Biochemist: The target is enoyl-CoA hydratase from Advenella kashmirensis, with this sequence: MLLHCDFVIAGTGTQFRIPFVPLGLCPEGASSLLLARYVGIRKANEWLYRGTPFTAEEAQQAGLINRVVVAGQAESAAQELAREMAGQSRLALTSTKALLQRAAAQDVAATLDAERERFAQCLVSPEAKTAFSRFLAK

The starting minibinder is: LNPDARVEPVELPSKDGLLYGYRHGDRVVIAIDEDARRLHEAFARKYRELLREAGYSEEDVEDLVNLLIQIHMMYQ

Folding the sequences together gives this model.
Amino acid sequence: MLLHCDFVIAGTGTQFRIPFVPLGLCPEGASSLLLARYVGIRKANEWLYRGTPFTAEEAQQAGLINRVVVAGQAESAAQELAREMAGQSRLALTSTKALLQRAAAQDVAATLDAERERFAQCLVSPEAKTAFSRFLAK
Amino acid sequence: LNPDARVEPVELPSKDGLLYGYRHGDRVVIAIDEDARRLHEAFARKYRELLREAGYSEEDVEDLVNLLIQIHMMYQ
């Protein structure tokens, strides 16, 4: 979801994690393509293979998120940004998004197809079943 | 990871579905365009289908869909 949005805002102290591999899974939702496009391949490899936590500040510095705000204020900052965007031309905003996305649309579709097959294989693996059992047991 | 945590829609000032937001803890994502309104539903539908095909029980599927949705918000 996050990688498919146009703005991402987080409060200070927010931690991020992309734990596909530690859960016995592979990336899905085109994150195997899009993460590296946002943050570069070296950072994407670290965050996908290791699945270790990273900070909102690290996410911003890498180009994953737009803005870090005071803790607890991400929603109020999002409301302020939304008011600004609501003052813009609807046609201009939607046309800009369409142009930004057109170059990647085919690669995203192909990536989603490739991920689906491997993700389905991971879902029936002993490692994924064990990880999900631990999650469900709380 | 909180099994009861959810990715929740955020009500944003927008022109007739121009802007959509989702919140997970102290992070908010904003999308321009109606297609973003369907992102959560599209992910949920896909993972429900994949989990059922993999043989997970109906009792567990919704909790696992919630887990997978949280991963796409890069949860903590």

Structural biologist: Every structure and outcome here is a computed prediction, with no assay behind it.

Biochemist: The first step is L18A/H72R. Binder Leu18 rests on target Arg90, while binder His72 touches target Met1 and Glu28 and hydrogen-bonds backbone to backbone with Met1 and Leu2. What happens?

Structural biologist: The design ranks about level with the start, which remains the baseline. Ala18 loses its contact, while Arg72 gives up the Met1 bond but hydrogen-bonds to target Ser31 and the backbone of Glu28 and Gly29. Gains and losses may cancel.

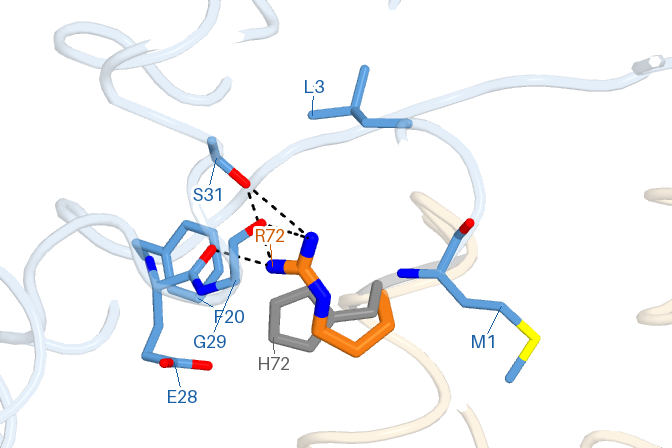
H72R near target Met1, Glu28, Gly29 and Ser31, with the old side chain gray, the new one orange and target residues blue. Throughout, dashed lines are the polar contacts of just the one model drawn; the discussion ignores those that don't recur across predictions.

Biochemist: What about L1V/K15F/H72N? Binder Leu1 touches target Phe135, and binder Lys15 bonds to the target's Gln88 backbone and Arg90.

Structural biologist: Predicted binding is essentially unchanged. Val1 still reaches Phe135, Phe15 lies against target Ala86, Arg90 and Leu93, and Asn72 keeps histidine's backbone bonds. The extra nonpolar contact brings no evident benefit.

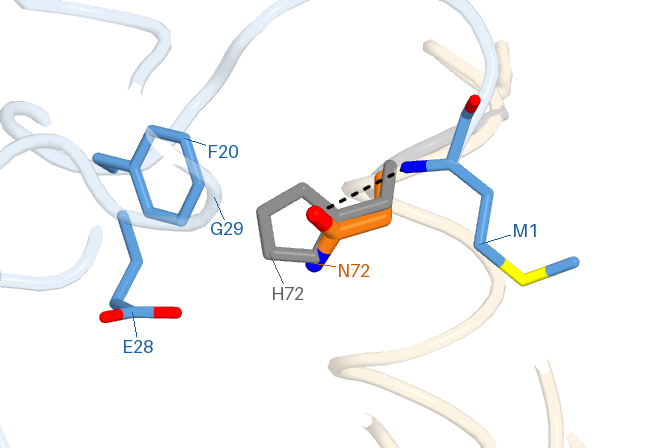
H72N beside target Met1, Phe20, Glu28 and Gly29.

Biochemist: Next is D33E/K46R/L64Y. In the binder, Asp33 grazes target Lys97, Lys46 forms a salt bridge with target Glu28, and Leu64 sits on target Phe132 and Leu136.

Structural biologist: Again the ranking holds. Glu33 pairs with target Arg90, and Tyr64 keeps leucine's partners. Arg46 preserves the bridge but approaches target Arg116, where like charges may offset any gain.

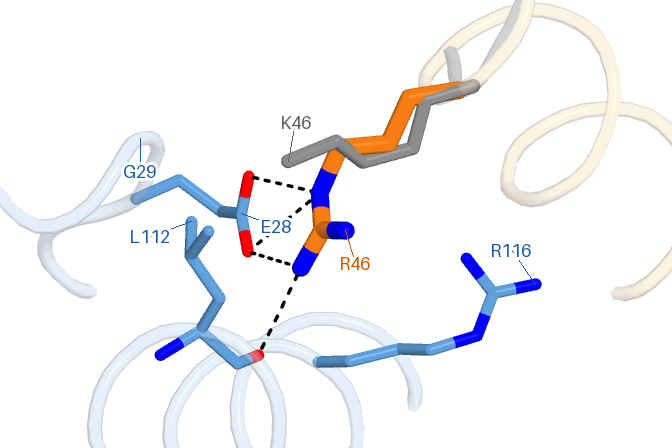
K46R with target Glu28, Leu112 and Arg116.

Biochemist: And Y47F/E53N/Y75R? Binder Tyr47 hydrogen-bonds to target Glu28 and touches Phe119. Binder Glu53 only brushes target Arg116, as binder Tyr75 does target Arg17 and Pro19.

Structural biologist: It comes out about even. Phe47 stays against Glu28 without the hydrogen bond or the Phe119 contact, Asn53 has no lasting partner, and Arg75 makes a backbone bond with Arg17. The hydroxyl at 47 seems dispensable in this combination.

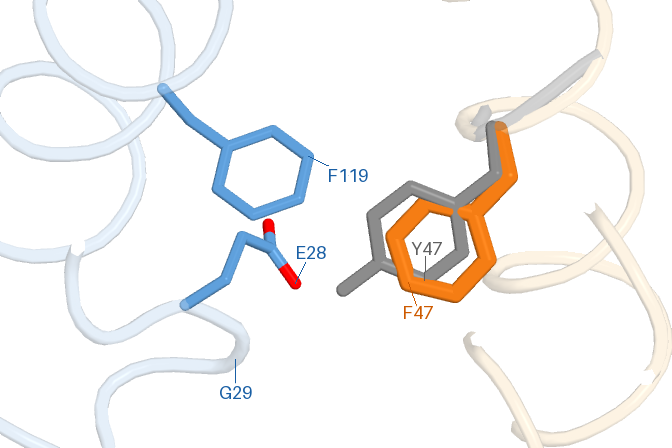
Y47F near target Glu28, Gly29 and Phe119.

Biochemist: Then A31S/H72Q. Binder Ala31, in the second strand, touches target Cys5, and His72 lies against the target's first residues.

Structural biologist: This design is predicted to bind more tightly and becomes the baseline. Ser31 of the binder hydrogen-bonds to target Lys97, while Gln72 keeps the backbone bonds and adds a side-chain bond to the Met1 backbone. These polar contacts may help, but Asn72 makes the same bonds without a gain, so neither edit can take sole credit.

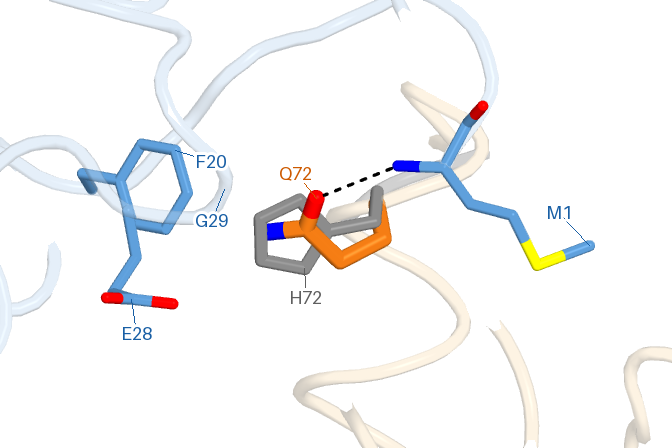
H72Q beside target Met1, Phe20, Glu28 and Gly29.

Biochemist: How does L67A/Y75D fare? Binder Leu67 contacts target Phe132 and Phe135, and Tyr75 is still peripheral.

Structural biologist: No real change from the baseline. Ala67 retains only Phe135, and Asp75 is as loosely engaged as tyrosine. A large side chain at 67 appears unnecessary.

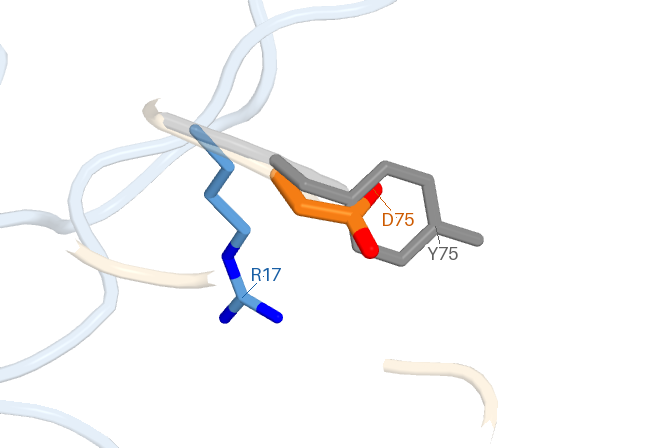
Y75D near target Arg17.

Biochemist: Consider K15Q/R27L/K46M. Binder Lys15 now just skims target Arg90, and Lys46 bridges to target Glu28. Binder Arg27 touches target Ala10 and Phe16 and bonds to the Gln15 backbone.

Structural biologist: The rank stays about the same. The binder's Gln15 bonds to the backbone of target Ala86 and Gln88, Leu27 keeps only Phe16, and Met46 touches Glu28 without a charge. That salt bridge looks replaceable.

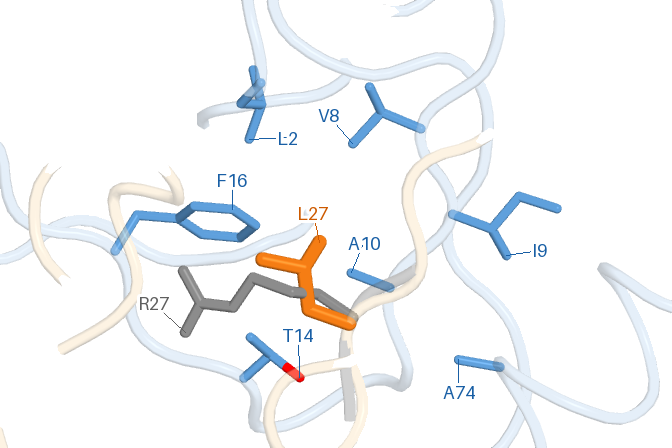
R27L among target Val8, Ala10, Thr14 and Phe16.

Biochemist: What of I32L/Y47L? Binder Ile32 nestles among target Asp6, Leu93, Thr94 and Lys97, and Tyr47 meets target Glu28 and Phe119.

Structural biologist: That ranks lower. Leu32 keeps its backbone bonds and trades Thr94 for target Met85. Leu47 leaves Glu28, and the salt bridges from binder Lys46 and Glu49 disappear. Since phenylalanine is tolerated at 47, losing the ring may matter, though the altered shape at 32 could too.

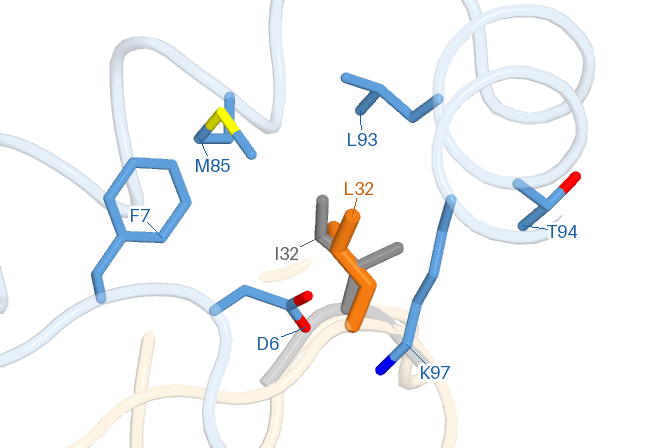
I32L among target Asp6, Met85, Leu93, Thr94 and Lys97.

Biochemist: Now K15R/R23K/R27T/E53Q. Binder Arg23 pairs with target Glu75, and Arg27 meets target Ala10, Gln15 and Phe16. Binder Lys15 and Glu53 contribute little or no contact.

Structural biologist: It neither gains nor loses appreciably. In the binder, Lys23 keeps the bridge, Thr27 holds Phe16, Arg15 bonds through its backbone to target Arg90, and Gln53 stays free. Either positive residue seems to serve at 23.

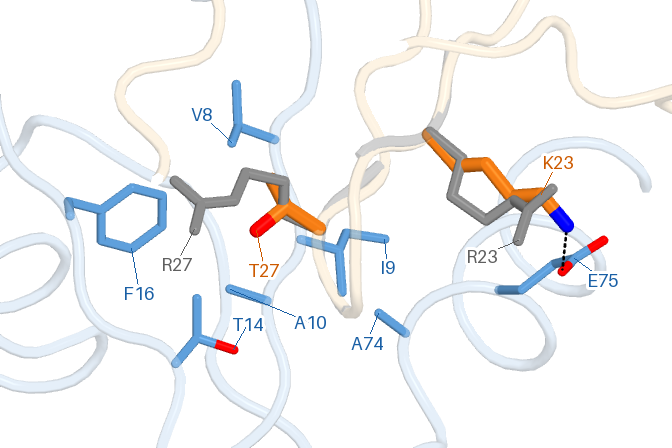
R27T and R23K with target Ala10, Phe16 and Glu75.

Biochemist: And V28P/F43L/L50A? Binder Val28 pairs its backbone with target Ile9 and touches Ala74, Glu75 and Ala78. Binder Phe43 covers target Met1 and Gly29, and binder Leu50 leans on target Arg116.

Structural biologist: Weaker binding is predicted. Pro28 keeps an Ile9 bond but loses Glu75, while Leu43 and Ala50 hardly reach the target. Proline generally suits strands poorly, and the smaller helix residues probably leave gaps. Any of these could be responsible.

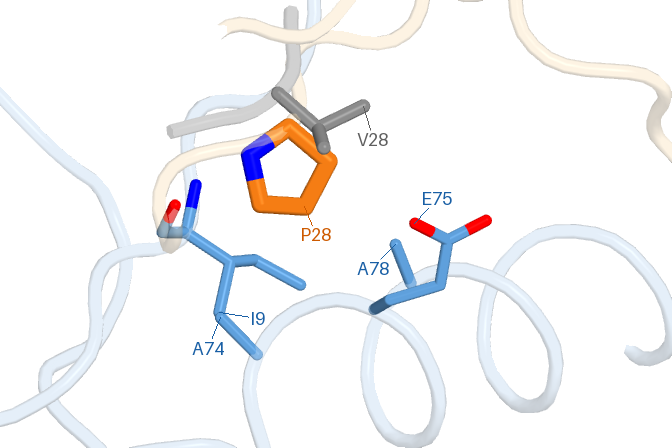
V28P against target Ile9, Ala74, Glu75 and Ala78.

Biochemist: Next comes L19V/H24L/L39A. Binder Leu19 sits on target Ala82 and Met85, binder His24 has no regular partner, and binder Leu39 touches target His4.

Structural biologist: This ranks higher, so all three edits enter the baseline. Val19 keeps the same partners, Leu24 stays off the target, and Ala39 almost lets go of His4. The binder's N-terminal loop gains contact with target Lys138. Valine may favor the strand and alanine the helix, but the contacts give no clear explanation.

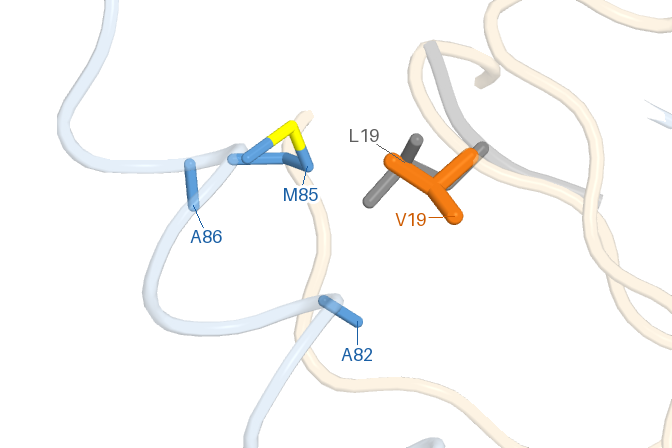
L19V beside target Ala82, Met85 and Ala86.

Biochemist: What about K15E/R23K/M74F? Binder Lys15 here bonds to target Ala86 and Arg90, and Arg23 pairs with target Glu75. Binder Met74 fills a pocket of target Leu2, Leu3, Phe16, Ile18 and Leu64, with a backbone bond to Arg17.

Structural biologist: The prediction barely moves. Glu15 loses its contacts, Lys23 keeps the bridge, and Phe74 reproduces methionine's contacts. The greasy pocket apparently accepts a ring.

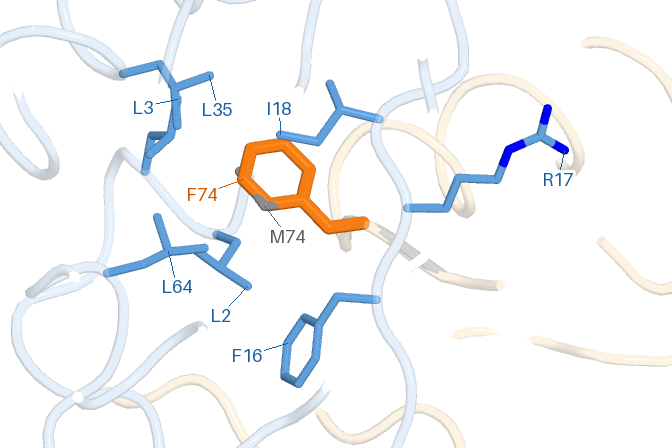
M74F among target Leu2, Leu3, Phe16, Ile18 and Leu64.

Biochemist: Then D26S/A54L/L64G/Y75R. Binder Asp26 hydrogen-bonds to target Gly11, Thr14, Gly72 and Ala74, and the binder's Leu64 rests on target Phe132 and Leu136. Binder Ala54 grazes target Leu123 and Val124, and Tyr75 grazes target Arg17.

Structural biologist: It ranks far lower. Ser26 loses the bonds to the Gly72 and Ala74 backbone, and Gly64 nearly leaves the target. Leu54 settles on Leu123 and Val124, while Arg75 stays marginal. Likely costs are the lost aspartate network and a glycine that removes packing and loosens the helix, though neither is isolated.

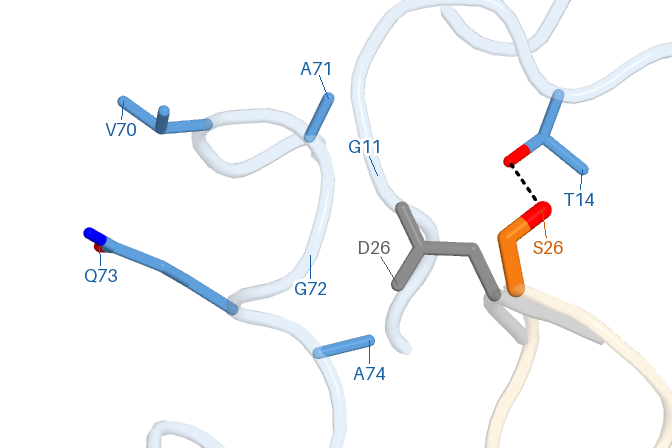
D26S near target Gly11, Thr14, Gly72 and Ala74.

Biochemist: And N2S/E34D/A44T/M74F? Binder Asn2 skims target Phe135, binder Glu34 and Ala44 have no consistent target contact, and Met74 occupies its pocket.

Structural biologist: The design is predicted to bind more tightly and becomes the baseline. Ser2, Asp34 and Thr44 add no contacts, and Phe74 fills the pocket, though without touching target Phe16. M74F brings no gain in its earlier combination, so the contacts leave this result unexplained.

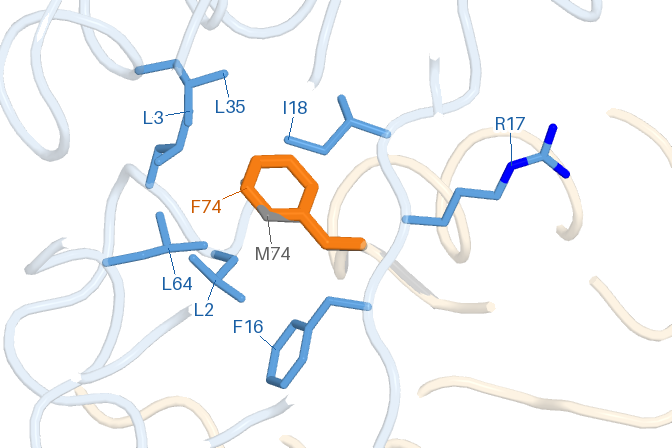
M74F with target Leu2, Leu3, Arg17, Ile18 and Leu64.

Biochemist: How about I32R/L50W/L67M/I71V? Binder Ile32 now lies among target Phe7, Met85, Leu93 and Lys97. Binder Leu50 touches target Arg116, Leu67 the target's Phe132 and Phe135, and Ile71 its Pro19 and Phe20.

Structural biologist: Predicted binding is much weaker. Arg32 loses Phe7 and Met85 and brings its charge near target Arg90. Trp50 adds target Glu28 and Phe119, Met67 adds target Leu23, and Val71 keeps its partners. A positive charge in a nonpolar site flanked by positive residues is the likeliest problem, though tryptophan may also crowd the interface.

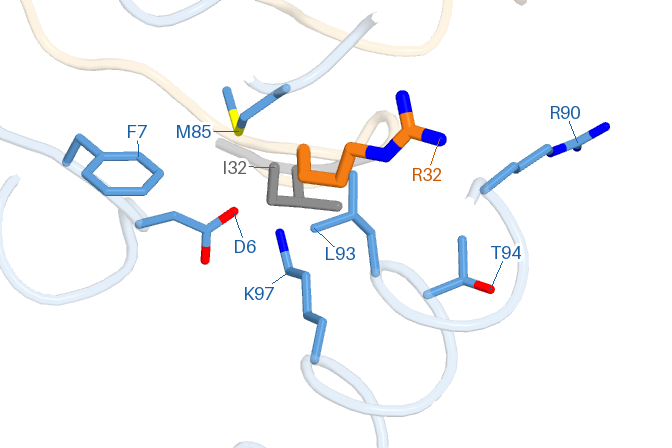
I32R among target Phe7, Met85, Arg90, Leu93 and Lys97.

Biochemist: What does R27M/L67Y/Q72R do? Binder Arg27 meets target Gln15 and Phe16, Leu67 touches those same phenylalanines, and binder Gln72 bonds to target Met1, Leu2 and Glu28.

Structural biologist: It falls below the baseline. Met27 trades its hydrogen bond for contact with target Leu2, Val8 and Ala10, and Tyr67 adds target Leu23. Arg72 reaches target Gly29 and Ser31 but abandons Met1 and Leu2. That loss may matter, since the arginine tolerated in the first step keeps its Leu2 bond, but Tyr67's bulk could also contribute.

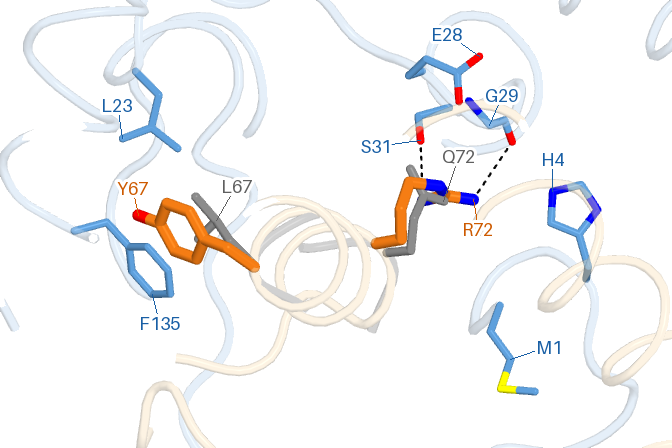
Q72R and L67Y with target Met1, Leu23, Gly29, Ser31 and Phe135.

Biochemist: Which design is best overall?

Structural biologist: The one carrying N2S/L19V/H24L/A31S/E34D/L39A/A44T/H72Q/M74F. It ranks far higher than the start, with a confidently predicted interface. Its sequence is: LSPDARVEPVELPSKDGLVYGYRLGDRVVISIDDDARRAHEAFTRKYRELLREAGYSEEDVEDLVNLLIQIQMFYQ

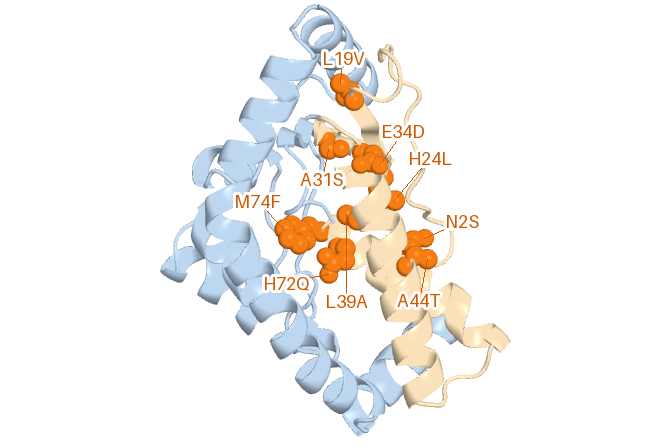
The final complex, with the target pale blue, the binder pale orange and side chains that differ from the start as orange spheres.

Biochemist: So what does this target want from a binder?

Structural biologist: The predictions favor a strand, with binder Val28, Val29 and Ile30, paired along target Asp6 to Ile9. Flanking it, they favor Asp26 for bonding to target backbone and Ile32 for the nonpolar site by target Met85 and Leu93. Binder position 23 suits a positive charge facing target Glu75.

On the helical side, they favor binder aromatics at 43 and 47 near target Met1 and Glu28, leucine at 50, and a sizeable hydrophobic residue at 64 against target Phe132 and Leu136. Binder Gln72 holds the target's first residues, and phenylalanine or methionine at 74 fills the neighboring pocket. Binder positions 15 and 53 tolerate variety.

The predictions argue against proline in the strand, positive charge at 32, glycine at 64, shrinking 26 or 43, and losing the backbone bonds at 72. Each warning is inferred from combined edits, and extra contacts alone do not ensure a higher rank.